# Design review: a minibinder against a DUF5069 domain-containing protein

The target is a DUF5069 domain-containing protein from Verrucomicrobiota, and the binder is a minibinder of 81 residues.

Target sequence: MIPCNVAGPLGVLHLPRLWLKVSLESVGKLAAGYPGIGKGFDQIVIDALGLNADAIRAFVKEKHPTYAEFETWVQAQPGVKLDRANIYKLNSIVLGYHHSDEVRKNILAAAGYPDTGTVTGAAVELNALDDWASFHAAVLK

Starting binder sequence: GISNESVETMTDSELRAVLAEAKRRTRGMTAHKGAREVAAYLQKFVTDTDKMIELLKRLIKVEKDKGLRRILVLALNRAMN

Backbone model:
């Protein structure tokens, strides 16, 4: 599971996770409960870059691209917004997004992570913790 | 029954019936296994991501049991991202 705050060479956070989920969806291997393209960071990245969700699904389903081929295709899209200022702004939104206190507390409790009151509310860290705890429960326990 | 079309019009009684079944299916599971189980159960009927998110939000609003509520919150967060 690729965390939401990982970038490939293009420098766009979350883009590798988007590619992975859509790729898994295209071959029927995406775990229950995960969309290929969701309404959170997936849609935020797509909109900020000026991409089209249907086009992403179609390309991935038809070509099964490597991540390198996926980033190449993204760079070739008409109207794509890859200027430094836009990527910086997008990455700041991803890094700065915070879960509600309810979501934060539920993720921490489910993972067995003590809530000292100062534990981060940042979605990128909490989502990663949830992914890693889910991996441990499914694979190692 | 549950479908993409019925999510928005489900009554509280119908939502509680779904919660009762979800509770039965997740009895004795960790929150992480329970979240996968609830998602697998609901995905049999609701295939549209927007409708799934709406359904989970409505179920969370009605559910008072801490254990099942946690399972639903994890499922919702995963459906968002």
């Amino acid at each position: 599971m690729i965390p939401c705050n990982v970038a490939g060479p293009l420098g766009v956070l979350h883009l590798p996770r988007l590619w992975l989920k859509v790729s898994l969806e295209s071959v029927g291997k995406l775990a229950a409960g995960y969309p290929g393209i969701g309404k959170g960071f997936d849609q935020i990245v797509i909109d900020a870059l000026g991409l089209n969700a249907d086009a992403i699904r179609a390309f991935v389903k038809e070509k099964h691209p490597t991540y390198a081929e996926f980033e190449t295709w993204v760079q070739a899209q008409p109207g794509v917004k890859l200027d430094r200022a836009n990527i910086y702004k997008l990455n700041s939104i991803v890094l700065g997004y915070h879960h509600s206190d309810e979501v934060r507390k539920n993720i921490l409790a489910a993972a067995g992570y003590p809530d000292t009151g100062t534990v981060t509310g940042a979605a990128v860290e909490l989502n990663a913790l949830d992914d890693w705890a889910s991996f441990h429960a499914a694979v190692l326990k | 029954g549950i479908s993409n079309e019925s999510v928005e019009t489900m009554t509280d009684s119908e939502l509680r019936a779904v919660l009762a079944e979800a509770k039965r299916r997740t009895r004795g599971m960790t929150a992480h296994k329970g979240a996968r189980e609830v998602a697998a159960y609901l995905q049999k009927f609701v295939t549209d991501t927007d409708k799934m998110i709406e359904l989970l939000k409505r179920l969370i609003k009605v559910e008072k049991d801490k254990g099942l509520r946690r399972i639903l919150v994890l499922a919702l967060n995963r459906a968002m991202n």

The structures here are computed, and so are the outcomes: each verdict comes from predicted interface scores, not from a measured affinity. Whether any of these designs binds in reality is unknown.

The site on the target combines small, greasy helical surface (Ala109, Ala110, Ala133, Ala137, with Ile107 and Val103 nearby) with charged and polar residues: Arg17, Lys21, Lys39, Glu102, Asn106 and Asp130. A loop around Ala32, Gly33 and Tyr34 lines one side. The binder meets it with helices 3, 4 and 5. In the starting model, helix 5 contributes Arg69, Arg70, Val73, Leu74, Asn77 and Arg78, then ends in Ala79, Met80 and Asn81. Helix 3 adds His32, Arg36 and Gln43, and Asp50 on helix 4 pairs with the target's Lys39.

Each variant is compared with the baseline, the best design at that point. The starting design is the first baseline.

## 1. Lysine in place of Arg70

Modeling suggests that, with lysine in place of Arg70, the binder loses affinity for the target. In the baseline, this helix 5 arginine hydrogen-bonds to the target's Asn106 and lies against Asn106 and Ala110. Lys70 still touches Asn106, but the hydrogen bond now comes from its backbone, and the Ala110 contact is gone. The binder's Val73 also loses its contacts with Val103 and Asn106. Lysine keeps the charge but has a slimmer end with fewer hydrogen-bonding groups, which probably accounts for the loss. The baseline is unchanged.

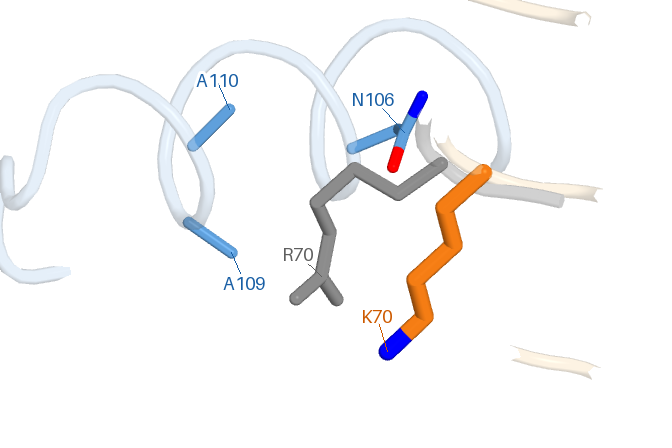
Lysine in place of Arg70, with the old side chain in gray, the new one in orange and the target's Asn106, Ala109 and Ala110 in blue. Dashes in these pictures mark polar contacts in a single prediction; the description keeps to bonds found in a majority of the models.

## 2. Arginine in place of Asn81

The variant with arginine in place of Asn81, set against the baseline, is predicted to be a weaker binder of the target. Asn81 sits in the loop after helix 5. Its backbone hydrogen-bonds to the target's Arg17 and Lys21, and its side chain to the backbone of Phe41. Arg81 keeps the backbone bond to Lys21 and gains a good deal: a hydrogen bond to Tyr34 and salt bridges with Asp130 and Asp131. It also brings a positive charge close to the target's Arg17, and that repulsion may outweigh the gains. The baseline stays as it was.

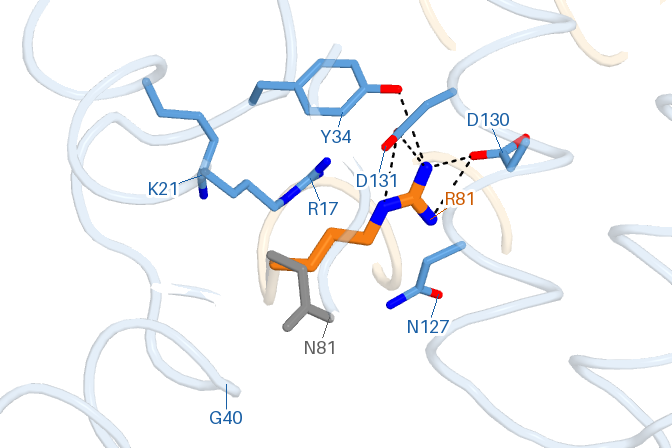
Arginine in place of Asn81, near the target's Arg17, Lys21, Tyr34, Gly40, Asn127, Asp130 and Asp131.

## 3. Leucine in place of Met80

With leucine in place of Met80, the variant's predicted affinity for the target is maintained. Met80, at the end of helix 5, lies against the target's Lys39 and forms a backbone-to-backbone hydrogen bond with Gly40. Leu80 gives up the Lys39 contact and keeps the bond to Gly40. As that bond does not involve the side chain, it plausibly matters more here than the choice between two greasy residues. The mutation is not carried forward.

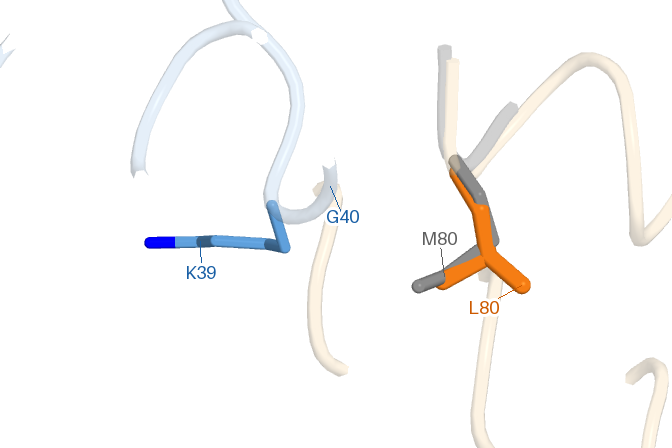
Leucine in place of Met80, beside the target's Lys39 and Gly40.

## 4. Glutamate in place of Gln43

With glutamate introduced in place of Gln43, the predicted affinity of the binder for the target holds steady. Gln43, on helix 3, lies against the target's Ala32, and its side chain hydrogen-bonds to the backbone of Gly33. Glu43 does both as well. The two side chains are nearly the same size, and the added negative charge appears to have little effect here. The baseline keeps its glutamine.

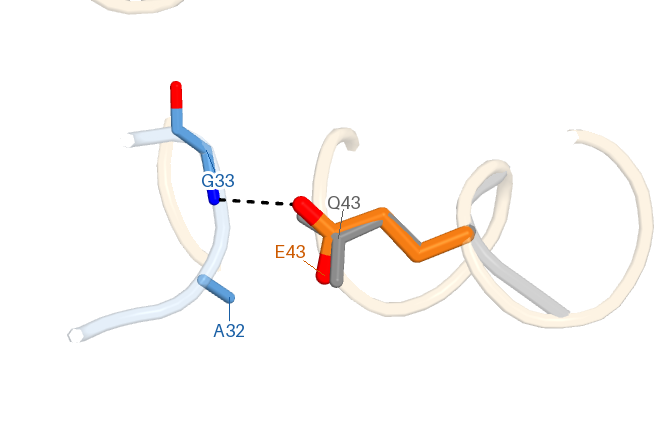
Glutamate in place of Gln43, beside the target's Ala32 and Gly33.

## 5. Aspartate in place of Thr30

Aspartate in place of Thr30 is flagged as probably tighter than the baseline. Thr30 is in a loop and makes no steady contact with the target. Asp30 does little more, coming only marginally within reach of the target's Ala137 and Lys141. A negative charge near Lys141 could help through attraction at a distance, but contacts this faint leave that explanation tentative. The mutation is carried forward, so Asp30 is part of the baseline from here on.

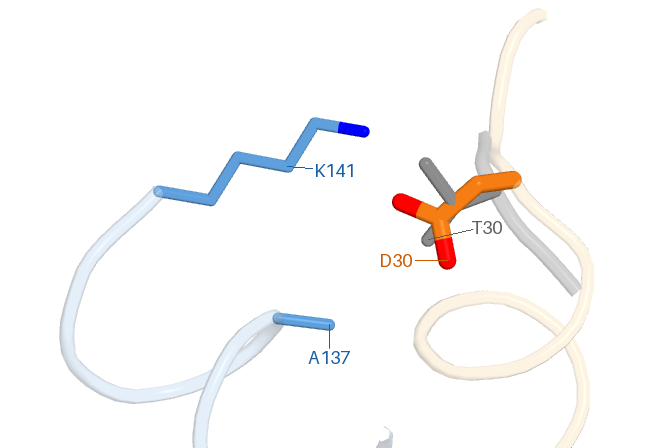
Aspartate in place of Thr30, near the target's Ala137 and Lys141.

## 6. Alanine in place of Val73

Modeling suggests that, with alanine in place of Val73, the binder loses affinity for the target. Val73 is on helix 5 and lies against the target's Val103 and Asn106. Ala73 has only a faint contact with Asn106. Neighboring binder residues lose ground too: Arg70 no longer touches Asn106, and Asn77 drops its hydrogen bond to the target's His99. Alanine is probably too small to fill the space. Val73 stays in the baseline.

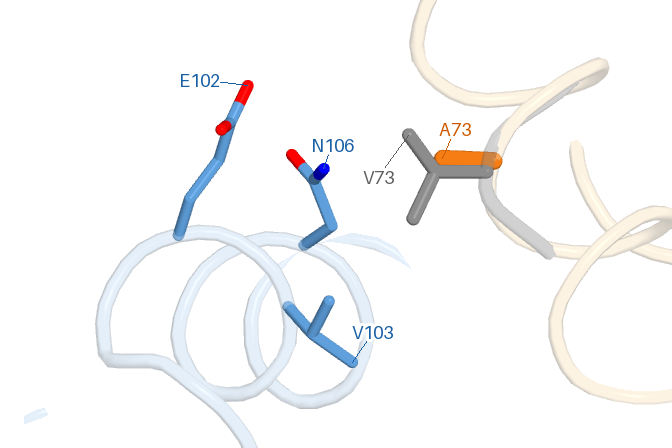
Alanine in place of Val73, facing the target's Glu102, Val103 and Asn106.

## 7. Isoleucine in place of Arg70

The variant with isoleucine in place of Arg70, set against the baseline, is predicted to be a weaker binder of the target. Arg70 has both a hydrogen bond to the target's Asn106 and contact with Asn106 and Ala110. Ile70 barely reaches either residue. It is shorter and cannot hydrogen-bond through its side chain, so both parts of arginine's role are diminished. The baseline keeps Arg70.

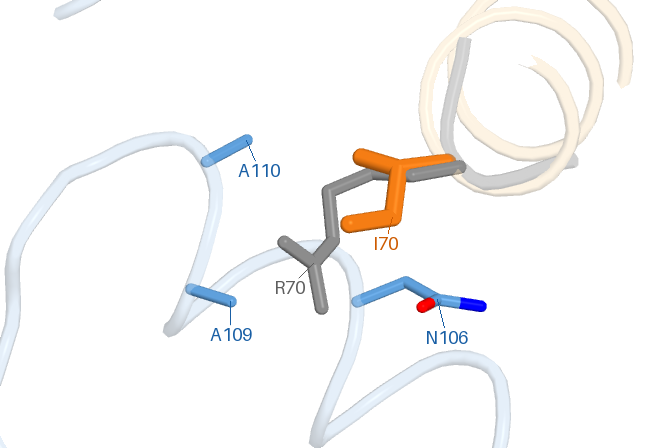
Isoleucine in place of Arg70, beside the target's Asn106, Ala109 and Ala110.

## 8. Valine in place of Ala79

With valine in place of Ala79, the variant's predicted affinity for the target is maintained. Ala79 contributes a backbone-to-backbone hydrogen bond with the target's Gly33, and Val79 preserves it. The binder's Gln43 loses its contact with Ala32, at no evident cost. The position seems to work mainly through its backbone, so a slightly larger side chain makes little difference. The baseline does not change.

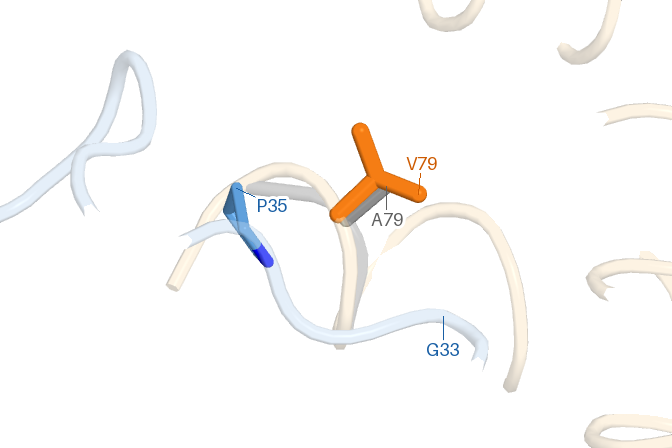
Valine in place of Ala79, near the target's Gly33 and Pro35.

## 9. Serine in place of Val73

With serine introduced in place of Val73, the predicted affinity of the binder for the target falls. Ser73 gains a hydrogen bond to the target's Asn106 and still touches that residue, but Val73's contact with Val103 is lost, as is the hydrogen bond between the binder's Asn77 and His99. A small polar side chain probably gives up more greasy contact than one new hydrogen bond returns. Val73 remains in the baseline.

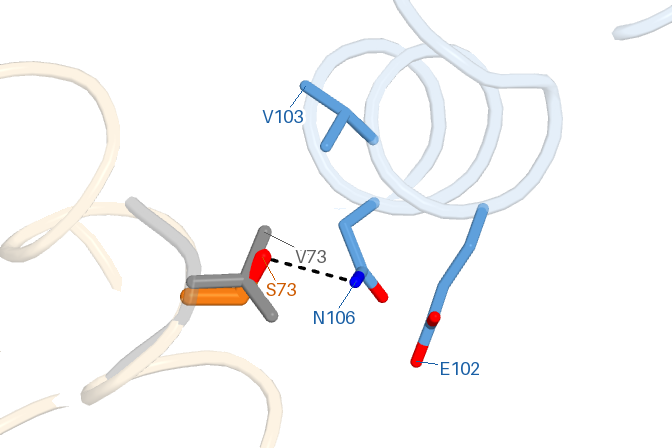
Serine in place of Val73, facing the target's Glu102, Val103 and Asn106.

## 10. Tyrosine in place of Leu74

Tyrosine in place of Leu74 is flagged as probably far looser than the baseline. Leu74, on helix 5, lies against the target's Ile107 and Ala110. For Tyr74 the model settles on no trustworthy arrangement, so its contacts cannot be read. Tyrosine is larger than leucine and carries a polar hydroxyl, and a greasy spot that suits leucine may have no room for it. The baseline keeps Leu74.

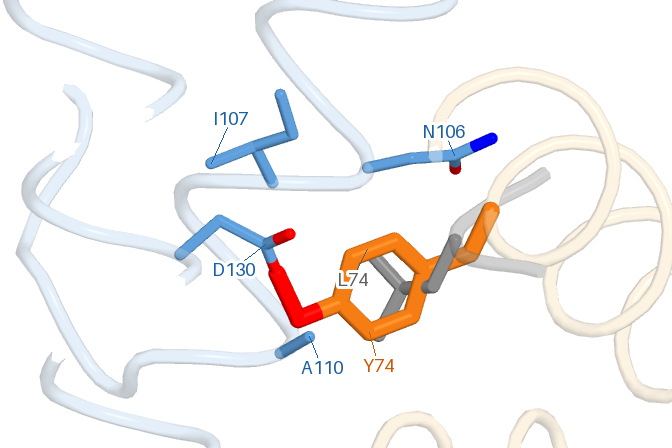
Tyrosine in place of Leu74, near the target's Asn106, Ile107, Ala110 and Asp130.

## 11. Lysine in place of Arg69

Modeling suggests that, with lysine in place of Arg69, the binder retains its affinity for the target. Arg69, on helix 5, forms a salt bridge with the target's Glu102. Lys69 makes only a marginal contact with the same residue. The positive charge is still there, and some attraction at longer range may be enough. The mutation is not adopted.

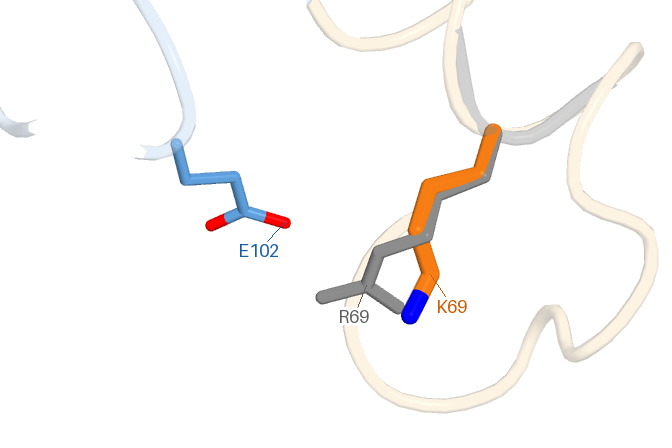
Lysine in place of Arg69, beside the target's Glu102.

## 12. Lysine in place of Arg70, with Asp30 present

The variant with lysine in place of Arg70, now tested in the baseline that carries Asp30, is predicted to be a weaker binder of the target than that baseline. The change in contacts resembles the earlier one: Lys70 bonds to the target's Asn106 through its backbone and loses Ala110, while the binder's Val73 loses Val103. The same inference applies, that positive charge alone does not replace arginine's broader end. Arg70 stays.

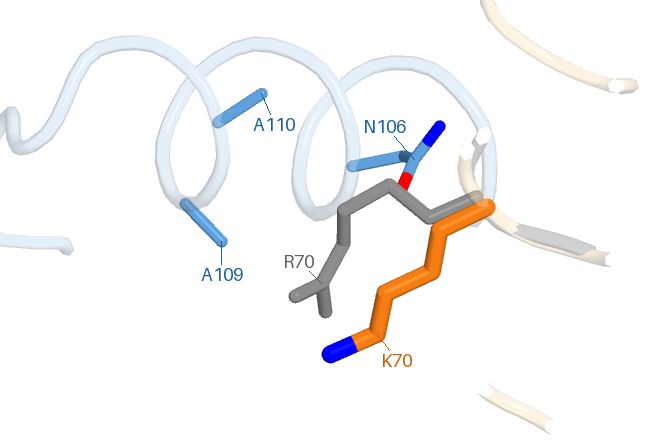
Lysine in place of Arg70 in the Asp30 background, beside the target's Asn106, Ala109 and Ala110.

## 13. Aspartate in place of Asn4 and of Lys33

With aspartate in place of both Asn4 and Lys33, the variant's predicted affinity for the target is maintained. Position 4, on helix 1, has no steady target contact before or after. Lys33, on helix 3, has none in this baseline, and Asp33 only grazes the target's Ala137 and Ala138. With so little contact at either site, a small effect is unsurprising, though opposing effects could also cancel. Neither mutation is carried forward.

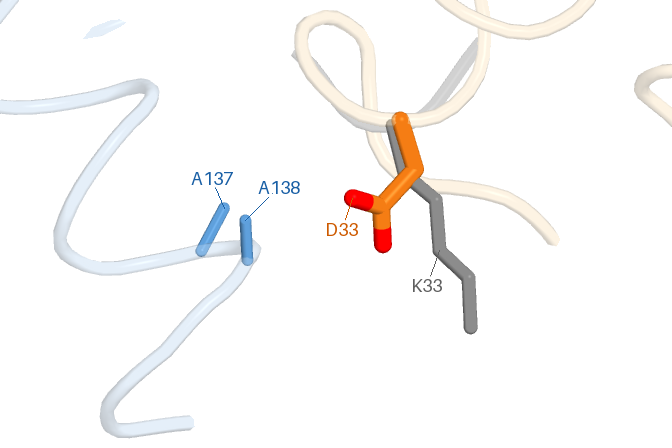
Aspartate in place of Lys33, near the target's Ala137 and Ala138.

## 14. Tryptophan in place of Arg69

With tryptophan introduced in place of Arg69, the predicted affinity of the binder for the target falls. Trp69 lies against the target's Glu102, where Arg69 had a salt bridge. Nearby, the binder's Arg70 loses Ala110 and Val73 loses Val103. Lysine, which keeps the positive charge, was tolerated here, so the loss of charge beside Glu102 is a likely part of the cost. Arg69 remains in the baseline.

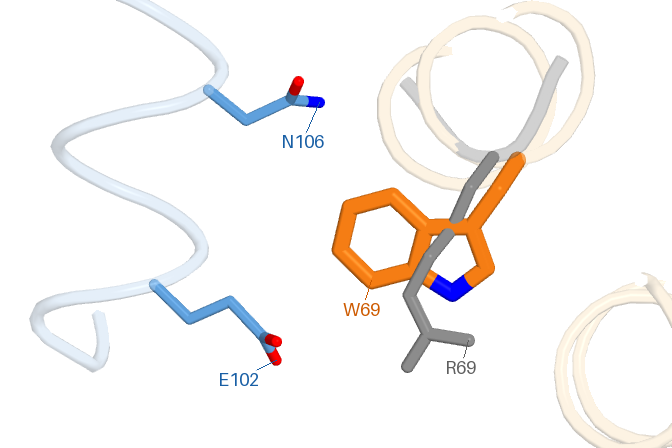
Tryptophan in place of Arg69, near the target's Glu102 and Asn106.

## 15. Glutamine in place of Arg36 and of Asn81

Glutamine in place of both Arg36 and Asn81 is flagged as probably tighter than the baseline. On helix 3, Arg36 has only faint contacts with the target's Ala31, Ala32 and Ala138, and Gln36 keeps just a faint one with Ala32. In the loop, Gln81 hydrogen-bonds to Arg17 through its side chain and to Lys21 through its backbone, and it touches Asn127. Asn81's bond to Phe41 is gone, and the binder's Asp50 and Ile53 lose contact with Lys39. A longer, neutral polar side chain beside Arg17 may help, but the mutations came together and neither can be credited alone. Both enter the baseline.

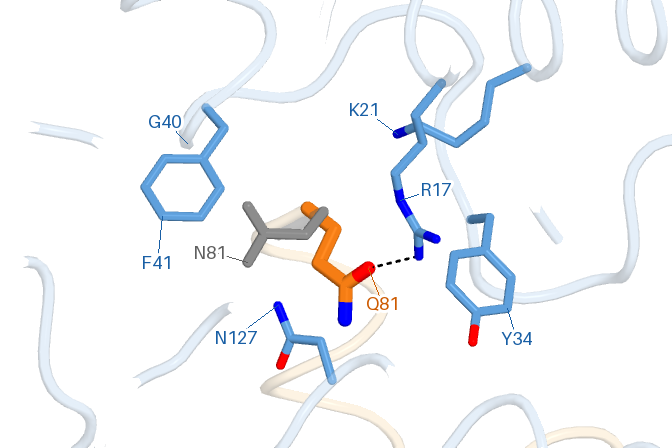
Glutamine in place of Asn81, near the target's Arg17, Lys21, Tyr34, Gly40, Phe41 and Asn127.

## 16. Tyrosine in place of Val73

Modeling suggests that, with tyrosine in place of Val73, the binder gains affinity for the target. Tyr73 lies against the target's Glu102 and Asn106, whereas Val73 touched Val103 and Asn106. There are losses: the binder's His32 gives up hydrogen bonds to Asp130 and the backbone of Ala110, and Arg69 its salt bridge with Glu102. The broad aromatic ring probably covers more of the target, in keeping with the weaker predictions for the smaller alanine and serine. Tyr73 joins the baseline.

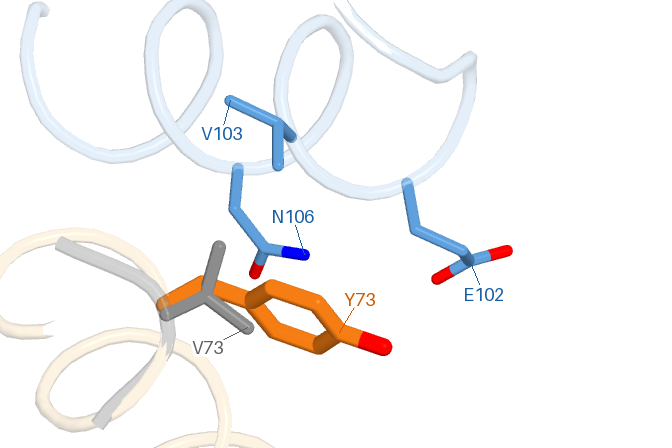
Tyrosine in place of Val73, facing the target's Glu102, Val103 and Asn106.

## 17. Threonine in place of Lys33

The variant with threonine in place of Lys33, set against the baseline, is predicted to be an equivalent binder of the target. Lys33 grazes the target's Ala137 and Ala138, and Thr33 grazes only Ala137. Neither makes a firm contact, so there is little to gain or lose. The baseline keeps Lys33.

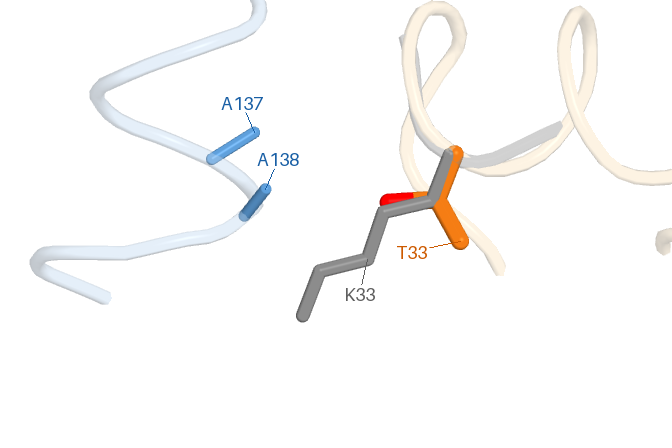
Threonine in place of Lys33, near the target's Ala137 and Ala138.

## 18. Lysine in place of Arg27

With lysine in place of Arg27, the variant's predicted affinity for the target is maintained. This loop residue has no steady contact with the target in either form, and the positive charge is preserved. The mutation is not carried forward.

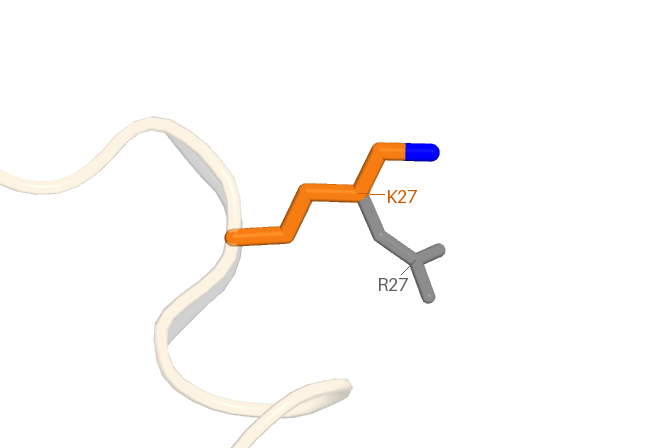
Lysine in place of Arg27, with no target residue close enough to be drawn.

## 19. Glutamate in place of Gln43, with Tyr73 present

With glutamate introduced in place of Gln43 in the current baseline, the predicted affinity of the binder for the target holds steady. As before, the side chain lies against the target's Ala32 and hydrogen-bonds to the backbone of Gly33, so the swap changes little. Gln43 stays.

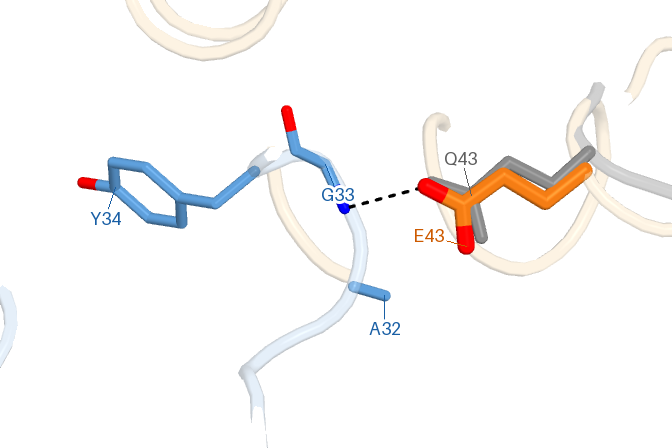
Glutamate in place of Gln43 in the Tyr73 background, near the target's Ala32, Gly33 and Tyr34.

## The best design

The best design is the baseline that carries Asp30, Gln36, Tyr73 and Gln81. It is predicted to bind far more strongly than the starting design.

Final binder sequence: GISNESVETMTDSELRAVLAEAKRRTRGMDAHKGAQEVAAYLQKFVTDTDKMIELLKRLIKVEKDKGLRRILYLALNRAMQ

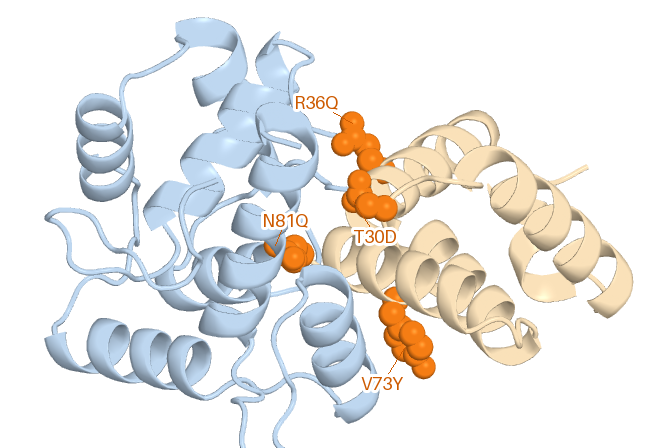
The whole final complex, with the target in pale blue, the binder in pale orange and the side chains that differ from the start as orange spheres.

## What this target wants from a binder

The predictions favor a binder whose helix 5 carries the interface. Position 70 wants arginine, which reaches the target's Asn106 and Ala110; lysine and isoleucine both fall short. Position 73 wants bulk: tyrosine is favored over valine, and valine over alanine or serine. Position 74 wants leucine against Ile107 and Ala110, and tyrosine there is the costliest mutation seen. Position 69 favors a positive charge near Glu102, though a steady salt bridge seems unnecessary.

At position 81, beside Arg17 and Lys21, a neutral polar side chain looks safer than arginine. Glutamine is promising there, but it was tested only together with the change at position 36. Aspartate at position 30 is favored, for reasons the contacts only hint at.

Positions 79 and 80 tolerate modest greasy swaps while their backbone bonds to Gly33 and Gly40 persist, and position 43 accepts glutamine or glutamate. Changes at positions 27 and 33 have shown little effect. What the predictions advise against is shrinking position 73, trimming Arg70, crowding Leu74, or adding positive charge next to Arg17.